# A nanobody against an Actinomycetes helix-turn-helix regulator

## The starting interface

The starting design is a 126-residue nanobody (VHH) that sits across several helices of its target, a helix-turn-helix transcriptional regulator from Actinomycetes. All structures and binding outcomes here are computed predictions, with no measurements behind them.

Target sequence, possibly one domain of the protein: MLRAMHAAPGRPWTLASLADTAGVSRSTLADRFVKVVGKPPLTYLKDWRMTLAADLLAESTSTVAAVAHQVGYADAFGFSTAFKRFHGVNPTECRTSCRT

Starting design: QVQLQESGGGLVQPGGSLRLSCAASGFSMKYRVMYWVRQAPEKGLEWVSTIWPDGNTKYYKDSVKGRFTVSRDNAKNTLYLQMNSLKPEDAAQYYCAKPNVSRGYPYPHDPSGLYRGQGTQVTVSS

A model of the two together, with the target as the first chain:
Amino acid sequence: MLRAMHAAPGRPWTLASLADTAGVSRSTLADRFVKVVGKPPLTYLKDWRMTLAADLLAESTSTVAAVAHQVGYADAFGFSTAFKRFHGVNPTECRTSCRT
Amino acid sequence: QVQLQESGGGLVQPGGSLRLSCAASGFSMKYRVMYWVRQAPEKGLEWVSTIWPDGNTKYYKDSVKGRFTVSRDNAKNTLYLQMNSLKPEDAAQYYCAKPNVSRGYPYPHDPSGLYRGQGTQVTVSS
Repeated sequence: MLRAMHAAPGRPWTLASLADTAGVSRSTLADRFVKVVGKPPLTYLKDWRMTLAADLLAESTSTVAAVAHQVGYADAFGFSTAFKRFHGVNPTECRTSCRT
Repeated sequence: QVQLQESGGGLVQPGGSLRLSCAASGFSMKYRVMYWVRQAPEKGLEWVSTIWPDGNTKYYKDSVKGRFTVSRDNAKNTLYLQMNSLKPEDAAQYYCAKPNVSRGYPYPHDPSGLYRGQGTQVTVSS
């Protein structure tokens, strides 16, 4: 269930592909996932990508663009916007403050 | 350098309580999903609890749900696990853990890829 998302967080998961991987209908996946996890599946993935990105920025020398692509964003601008919305700081600021 | 230092373990009777603490240094816990994991002598490493950066999104292994409460104080860079109604099955070395970026990992199925401290022992005996 969650294993696939955590193993390949940069994959362009859809509700359909997650449901197929879990062997259930899309509505069943969404219902079970919210009940167990407390978030819709794609919301969980988005939030996970943002937490993983902070670790990558703090613990590696990867560029912001490389981190964006690794967590499933097509471009660094969209990634940076989502990152700042989630964490309250931009990716460059996080690289400094996430290390301390 | 990254360090996680667990404390608060000890010997307790069944039904008793312990509060574990984990002091983090060398990184900011504020932006991290943090974990509690445990290892008993005849078992592999077992996930116990997860808490997200907001401090409100929390997950527990089913067998501890309702008895254990994870919390964090980001200002103190410290993670906590309140353990109530302890059972003999809960006896283990308890570790706090953070994601290991080289493994890209994980909630909640394989804790072996996490960076963890030295742990603190919890012993439950009648």

Residues are numbered sequentially along each chain, without an antibody numbering scheme.

In the binder's CDR1, S28 makes a backbone-to-backbone hydrogen bond with target C98, Y31 lies against target H87, V89 and C98, and V33 meets target W48 and T51. Binder R32 forms salt bridges with target D55 and E59. In CDR2, W52 rests on target Y44, D47, W48 and T51, P53 touches target T51, and Y59 hydrogen-bonds to the backbone of target V37. In CDR3, K98 pairs with target E59, V101 lies on target D55 and E59, and Y107 reaches target L2.

Each variant carries one or two swaps in the binder and is compared with the working design, the best design up to that point.

## Aromatic residues of CDR3 and CDR2

The first swap is Y105->W, at a CDR3 tyrosine that only grazes target W48. Relative to the starting design, it is likely to be highly beneficial for binding. The tryptophan lies against target P9, L52 and L56, and its larger ring probably covers a nonpolar patch that the tyrosine leaves unused. Other contacts shift too, with binder Y107 leaving target L2 and gaining target A7. W105 enters the working design.

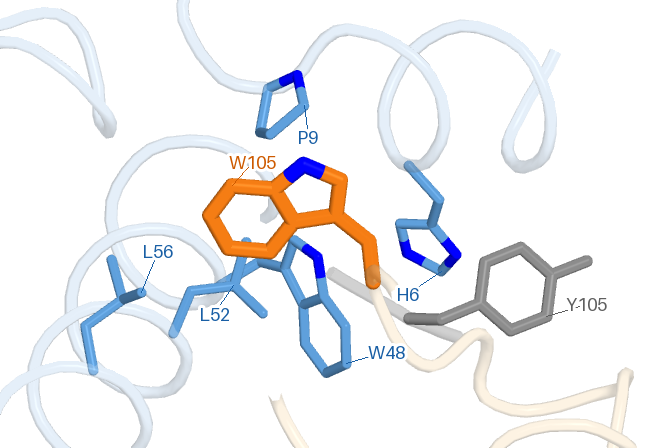
Y105->W, with the old side chain in gray, the new one in orange, and target H6, P9, W48, L52 and L56 in blue. Here and below, any dashes link polar atoms that lie close in one sampled model; only those that persist from model to model count as bonds in the text.

Y59->F and P108->T come together. Binder Y59 touches target V37 and Y44 and bonds to the V37 backbone, while binder P108 rests on target H6. In this variant, the binder's predicted hold on the target is weaker. Phenylalanine keeps the ring contacts but has no hydroxyl for the hydrogen bond, and threonine hardly reaches target H6. Either loss could be responsible, and neither swap is kept.

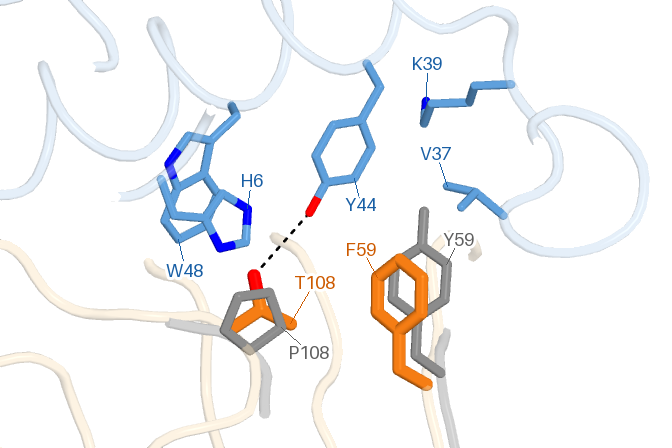
Y59->F and P108->T, with target H6, V37, K39, Y44 and W48.

Y107->M replaces a CDR3 ring that lies against target H6 and A7. Following this swap, the modelled complex is about equally stable. Methionine still touches target H6, though not A7, and binder V101 gains a backbone hydrogen bond to target E59. The tyrosine ring seems to offer little here that a flexible nonpolar chain cannot match. The working design stays as it is.

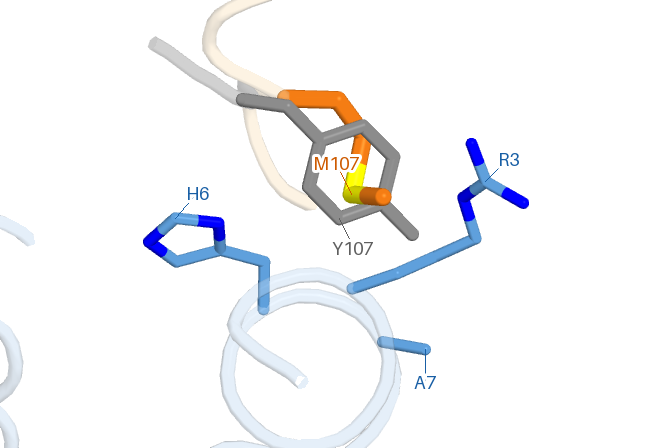
Y107->M beside target R3, H6 and A7.

W52->Y changes the CDR2 tryptophan, which at this stage contacts target Y44, D47, W48, T51 and F86. The variant is expected to lose a great deal of affinity. It cannot be placed reliably on the target, so its contacts are unknown. A plausible reading is that the smaller ring cannot cover the surface that tryptophan spans. Binder W52 stays.

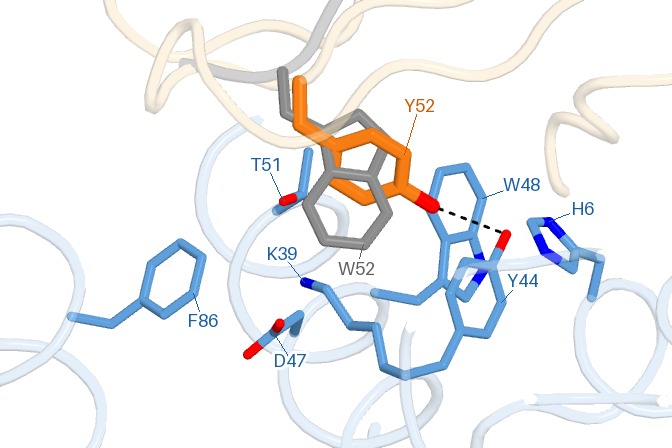
W52->Y, with target H6, K39, Y44, D47, W48, T51 and F86.

## CDR3 beside target E59 and H6

N100->S alters a CDR3 residue in only marginal contact with target E59. Under this variant, interaction with the target is predicted to be favoured. Serine's contact with E59 is just as marginal, so the contacts do not explain the gain. S100 joins W105 in the working design.

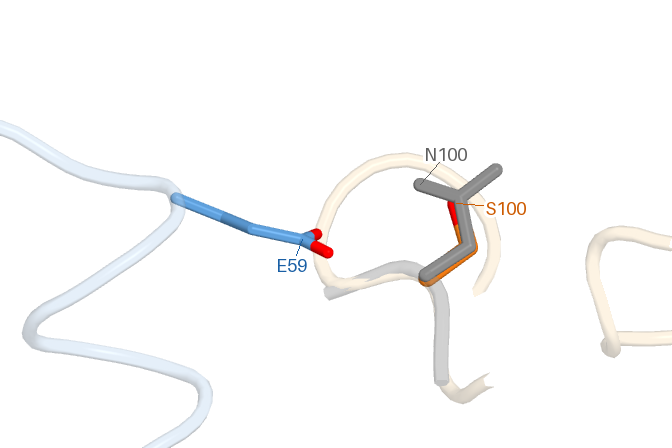
N100->S next to target E59.

The next variant pairs Y107->N with H109->F. In the current working design, binder Y107 only brushes target H6, and binder H109 scarcely meets target L2. This variant is predicted to bind more tightly than the working design. The asparagine lies against target H6 and hydrogen-bonds to it, while the phenylalanine contacts target H6 and V37. The histidine may benefit from having both a polar partner and a neighbouring ring, though this comparison cannot divide the credit. Both swaps are carried forward.

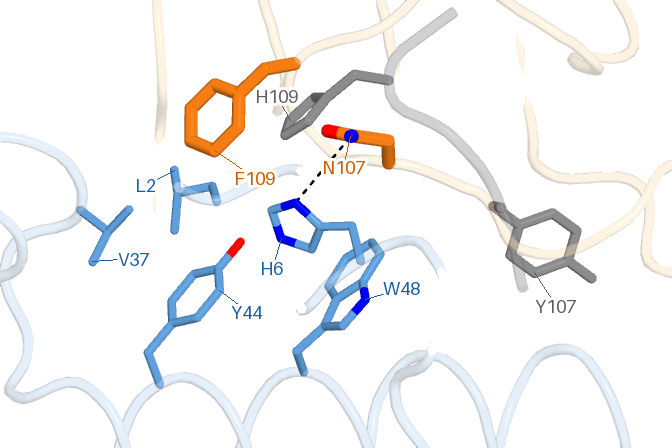
Y107->N and H109->F, with the old binder laid onto the new pose beside target L2, H6, V37, Y44 and W48.

## CDR1 and CDR2 around target T51 and V37

V33->L lengthens a CDR1 side chain that sits against target T51. Relative to the working design, it is likely to be very detrimental to binding. Leucine touches target W48 as well as T51, so the contacts alone do not account for the loss. The space may suit only a compact side chain, and valine is retained.

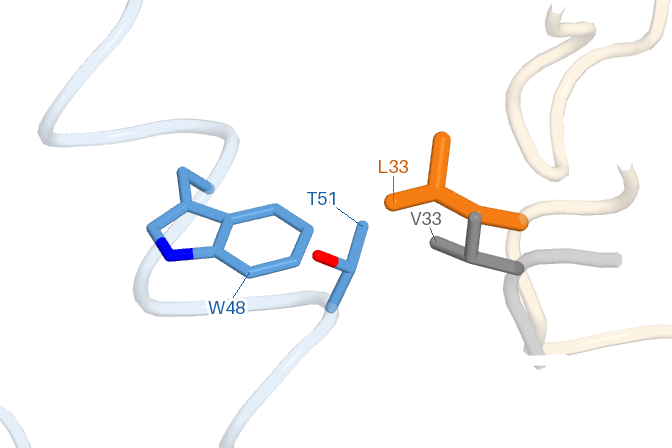
V33->L with target W48 and T51.

S28->N and Y59->R change separate parts of the interface. Binder S28 touches target C98 and bonds to it through the backbone, and binder Y59 rests on target V37 and bonds to its backbone. In this variant, the binder's computed hold on the target is weaker. The asparagine keeps the C98 bond, adds one to the backbone of target S97 and reaches target T100. The arginine lies along target V37 and G38 but bonds to the backbone of target K35 instead. Among other shifts, binder R32 loses its salt bridge to target E59. The new bonds apparently fail to repay what is lost, although neither swap can be blamed alone. Both are dropped.

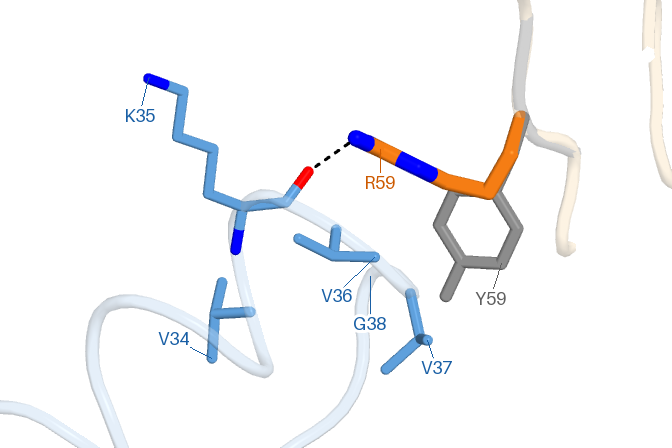
Y59->R, with the old binder laid onto the new pose beside target V34, K35, V36, V37 and G38.

W52->M and P53->L alter neighbours in CDR2. The tryptophan covers target Y44, D47, W48 and T51, and the proline also meets T51. Following these swaps, the complex is predicted to be much less stable. No dependable bound arrangement emerges. Loss of the broad ring would fit the W52->Y result, but removing proline may also loosen the loop. The working design keeps both original residues.

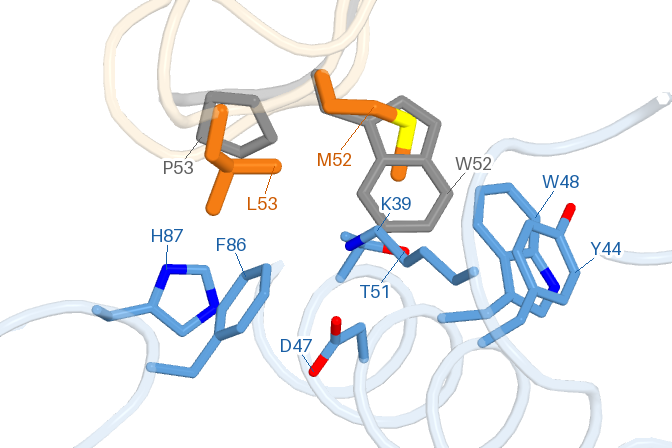
W52->M and P53->L, with the variant laid onto the earlier design's pose near target K39, Y44, D47, W48, T51, F86 and H87.

S28->A and Y59->K return to the binder residues that bond to the backbones of target C98 and V37, respectively. This variant is expected to lose affinity heavily. Alanine preserves the C98 contact and its hydrogen bond, which needs no particular side chain. Lysine touches target V37 but bonds to the backbone of target K35, and the salt bridge from binder R32 to target E59 again disappears. Position 59 is the likelier cause, though the swaps are not separated. Neither is kept.

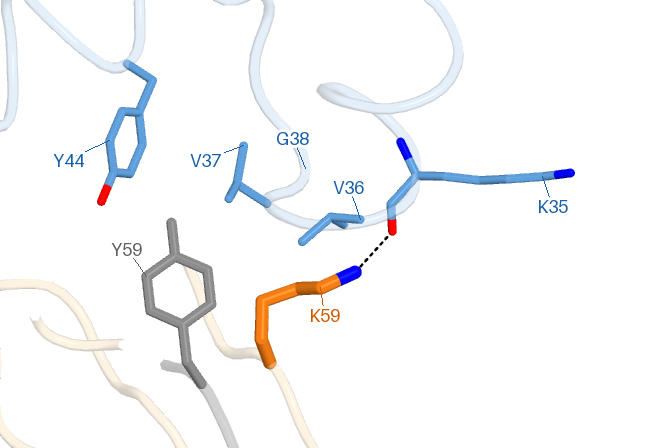
Y59->K with target K35, V36, V37, G38 and Y44.

Y59->I changes only the tyrosine that leans on target V37 and bonds to its backbone. Under this variant, the modelled interaction is strongly disfavoured. Isoleucine still touches target V37 but cannot supply the hydrogen bond, and binder Y31 loses contact with target C94. Nonpolar contact alone appears insufficient at position 59, and the swap is set aside.

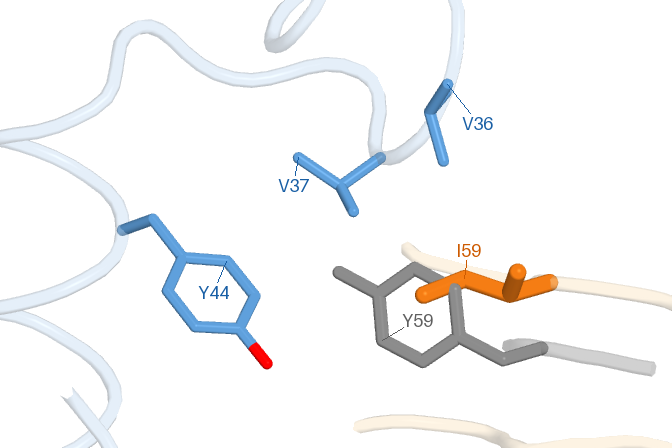
Y59->I with target V36, V37 and Y44.

V33->K and V101->R put positive charges into CDR1 and CDR3. Binder V33 meets target T51, while binder V101 lies on target D55, L56 and E59 and makes a backbone hydrogen bond to E59. The variant is predicted to bind far less tightly than the working design. Its placement is too uncertain to assign contacts. Despite the nearby acidic residues of the target, long charged chains may not fit where the valines sit, which would agree with V33->L. Their separate effects are unknown, and both valines stay.

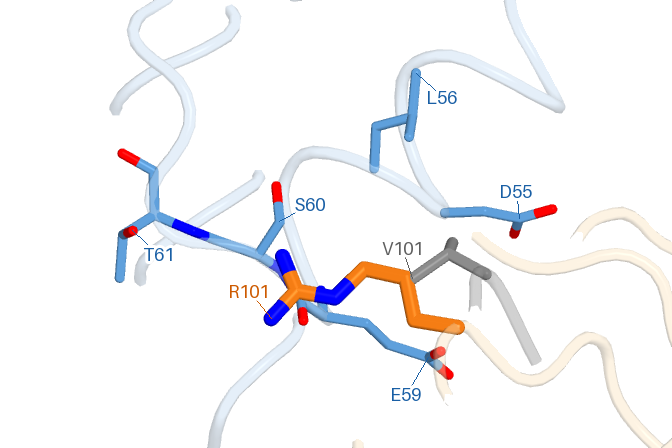
V101->R, with the variant laid onto the earlier design's pose beside target D55, L56, E59, S60 and T61.

Y59->E puts an acid in place of the tyrosine that contacts target V37 and its backbone. It is likely to be strongly detrimental to binding. Glutamate hardly meets V37, binder N107 loses its bond and contact with target H6, and binder F109 leaves target V37. A charged carboxylate offers neither a ring nor a hydrogen-bond donor, and the replacements tried at position 59 suggest that the site prefers both. Tyrosine is retained.

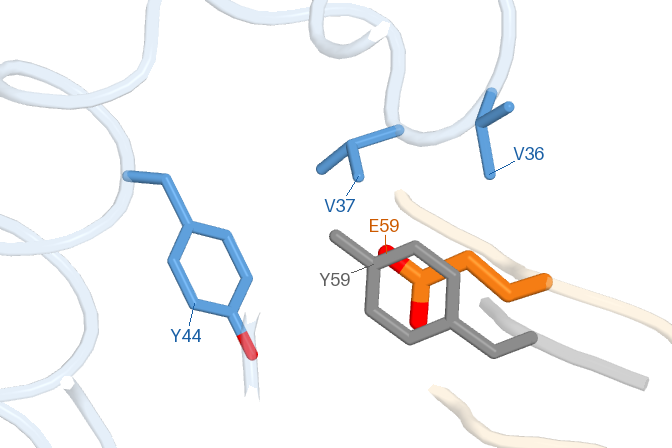
Y59->E with target V36, V37 and Y44.

## CDR3 along target L52, H6 and D55

W105->L replaces the ring that now spans target P9, L52, L56 and Q70. In this variant, the binder's hold is predicted to be weaker. Leucine keeps the nonpolar partners but no longer reaches target Q70. Binder Y59, V101 and N107 also lose their hydrogen bonds to target V37, E59 and H6, respectively, although Y59 gains one to target Y44. Since tryptophan outperforms both tyrosine and leucine here, its breadth probably helps seat the loop. W105 stays.

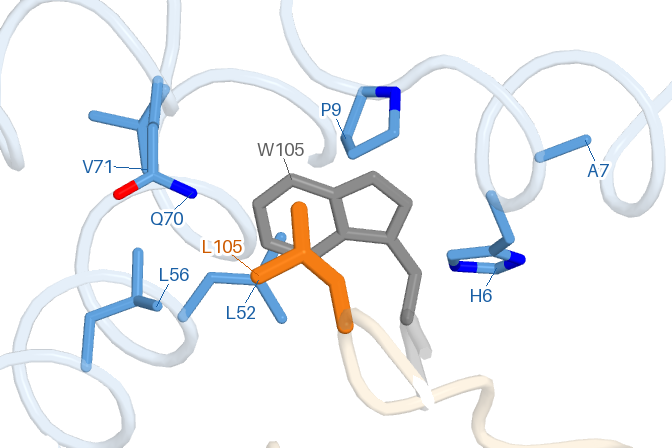
W105->L among target H6, A7, P9, L52, L56, Q70 and V71.

N107->Y restores the starting residue where asparagine touches and hydrogen-bonds to target H6, leaving binder F109 in place. Following this swap, the computed complex is less stable. Tyrosine spreads over target L2, R3 and H6 without the hydrogen bond, and binder F109 loses its contacts with target H6 and V37. This isolates a benefit of N107 when F109 is present, perhaps because the small polar residue both bonds to the histidine and leaves room for the phenylalanine. N107 is kept.

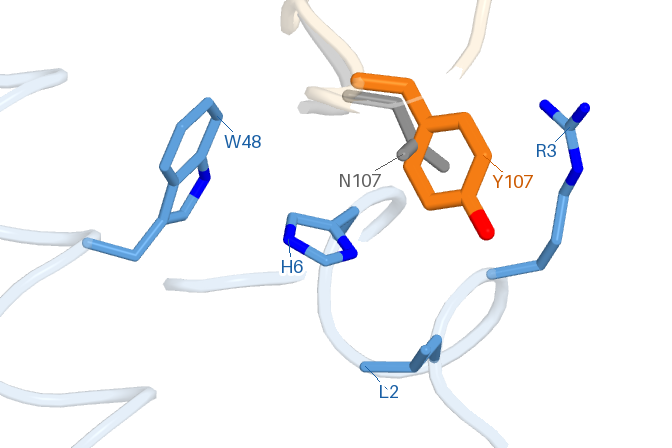
N107->Y with target L2, R3, H6 and W48.

P99->V changes a CDR3 proline that rests against target D55. The variant is expected to lose much of its affinity. Valine only skims target W48, D55 and E59, while farther along the loop binder N107 parts from target H6 and binder F109 from target V37. These distant losses suggest that proline's rigidity helps shape CDR3. The swap is not adopted.

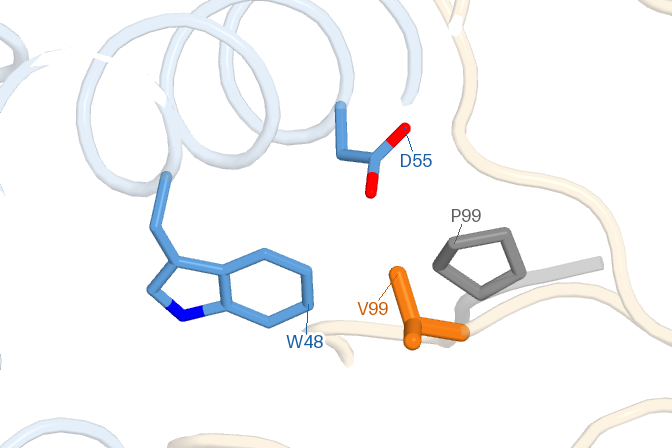
P99->V beside target W48 and D55.

## The whole interface

The best design overall carries Y105->W, N100->S, Y107->N and H109->F. It is predicted to bind far better than the starting design, and its interface is modelled with confidence.

Final design: QVQLQESGGGLVQPGGSLRLSCAASGFSMKYRVMYWVRQAPEKGLEWVSTIWPDGNTKYYKDSVKGRFTVSRDNAKNTLYLQMNSLKPEDAAQYYCAKPSVSRGWPNPFDPSGLYRGQGTQVTVSS

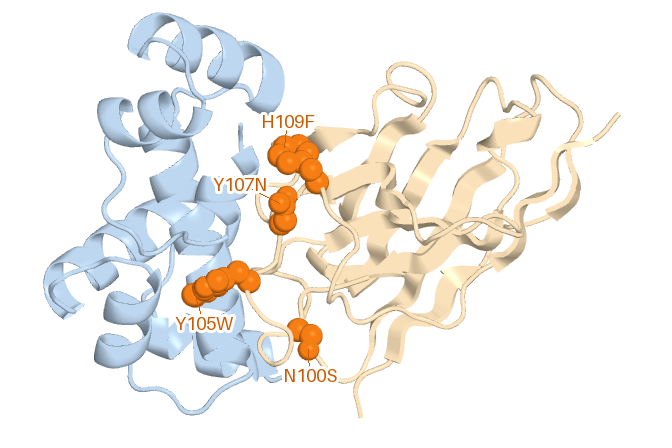
The whole final complex, with the target in pale blue, the binder in pale orange and the side chains that differ from the start as orange spheres.

The predictions favour broad aromatic side chains at two binder positions: W52 over target Y44, D47, W48 and T51, and W105 over target P9, L52, L56 and Q70. At binder position 59 they favour tyrosine, which combines a ring against target V37 with a hydrogen bond to its backbone. Around target H6, the preferred combination is a small polar N107 with an aromatic F109. They also favour a compact valine at binder position 33, proline at 99 and, for reasons the contacts do not reveal, serine over asparagine at 100.

The favoured design also keeps binder R32 and K98 paired with the target's acidic D55 and E59 patch, binder V101 against that same patch, and binder S28 and Y31 near target C98, although no single swap tests these residues.

The changes to avoid, according to the predictions, are smaller side chains at binder positions 52 and 105, longer ones at 33, loss of the proline at 99, and replacements at 59 that give up the bond to target V37. Extra contacts or added positive charge do not by themselves improve predicted binding to this target.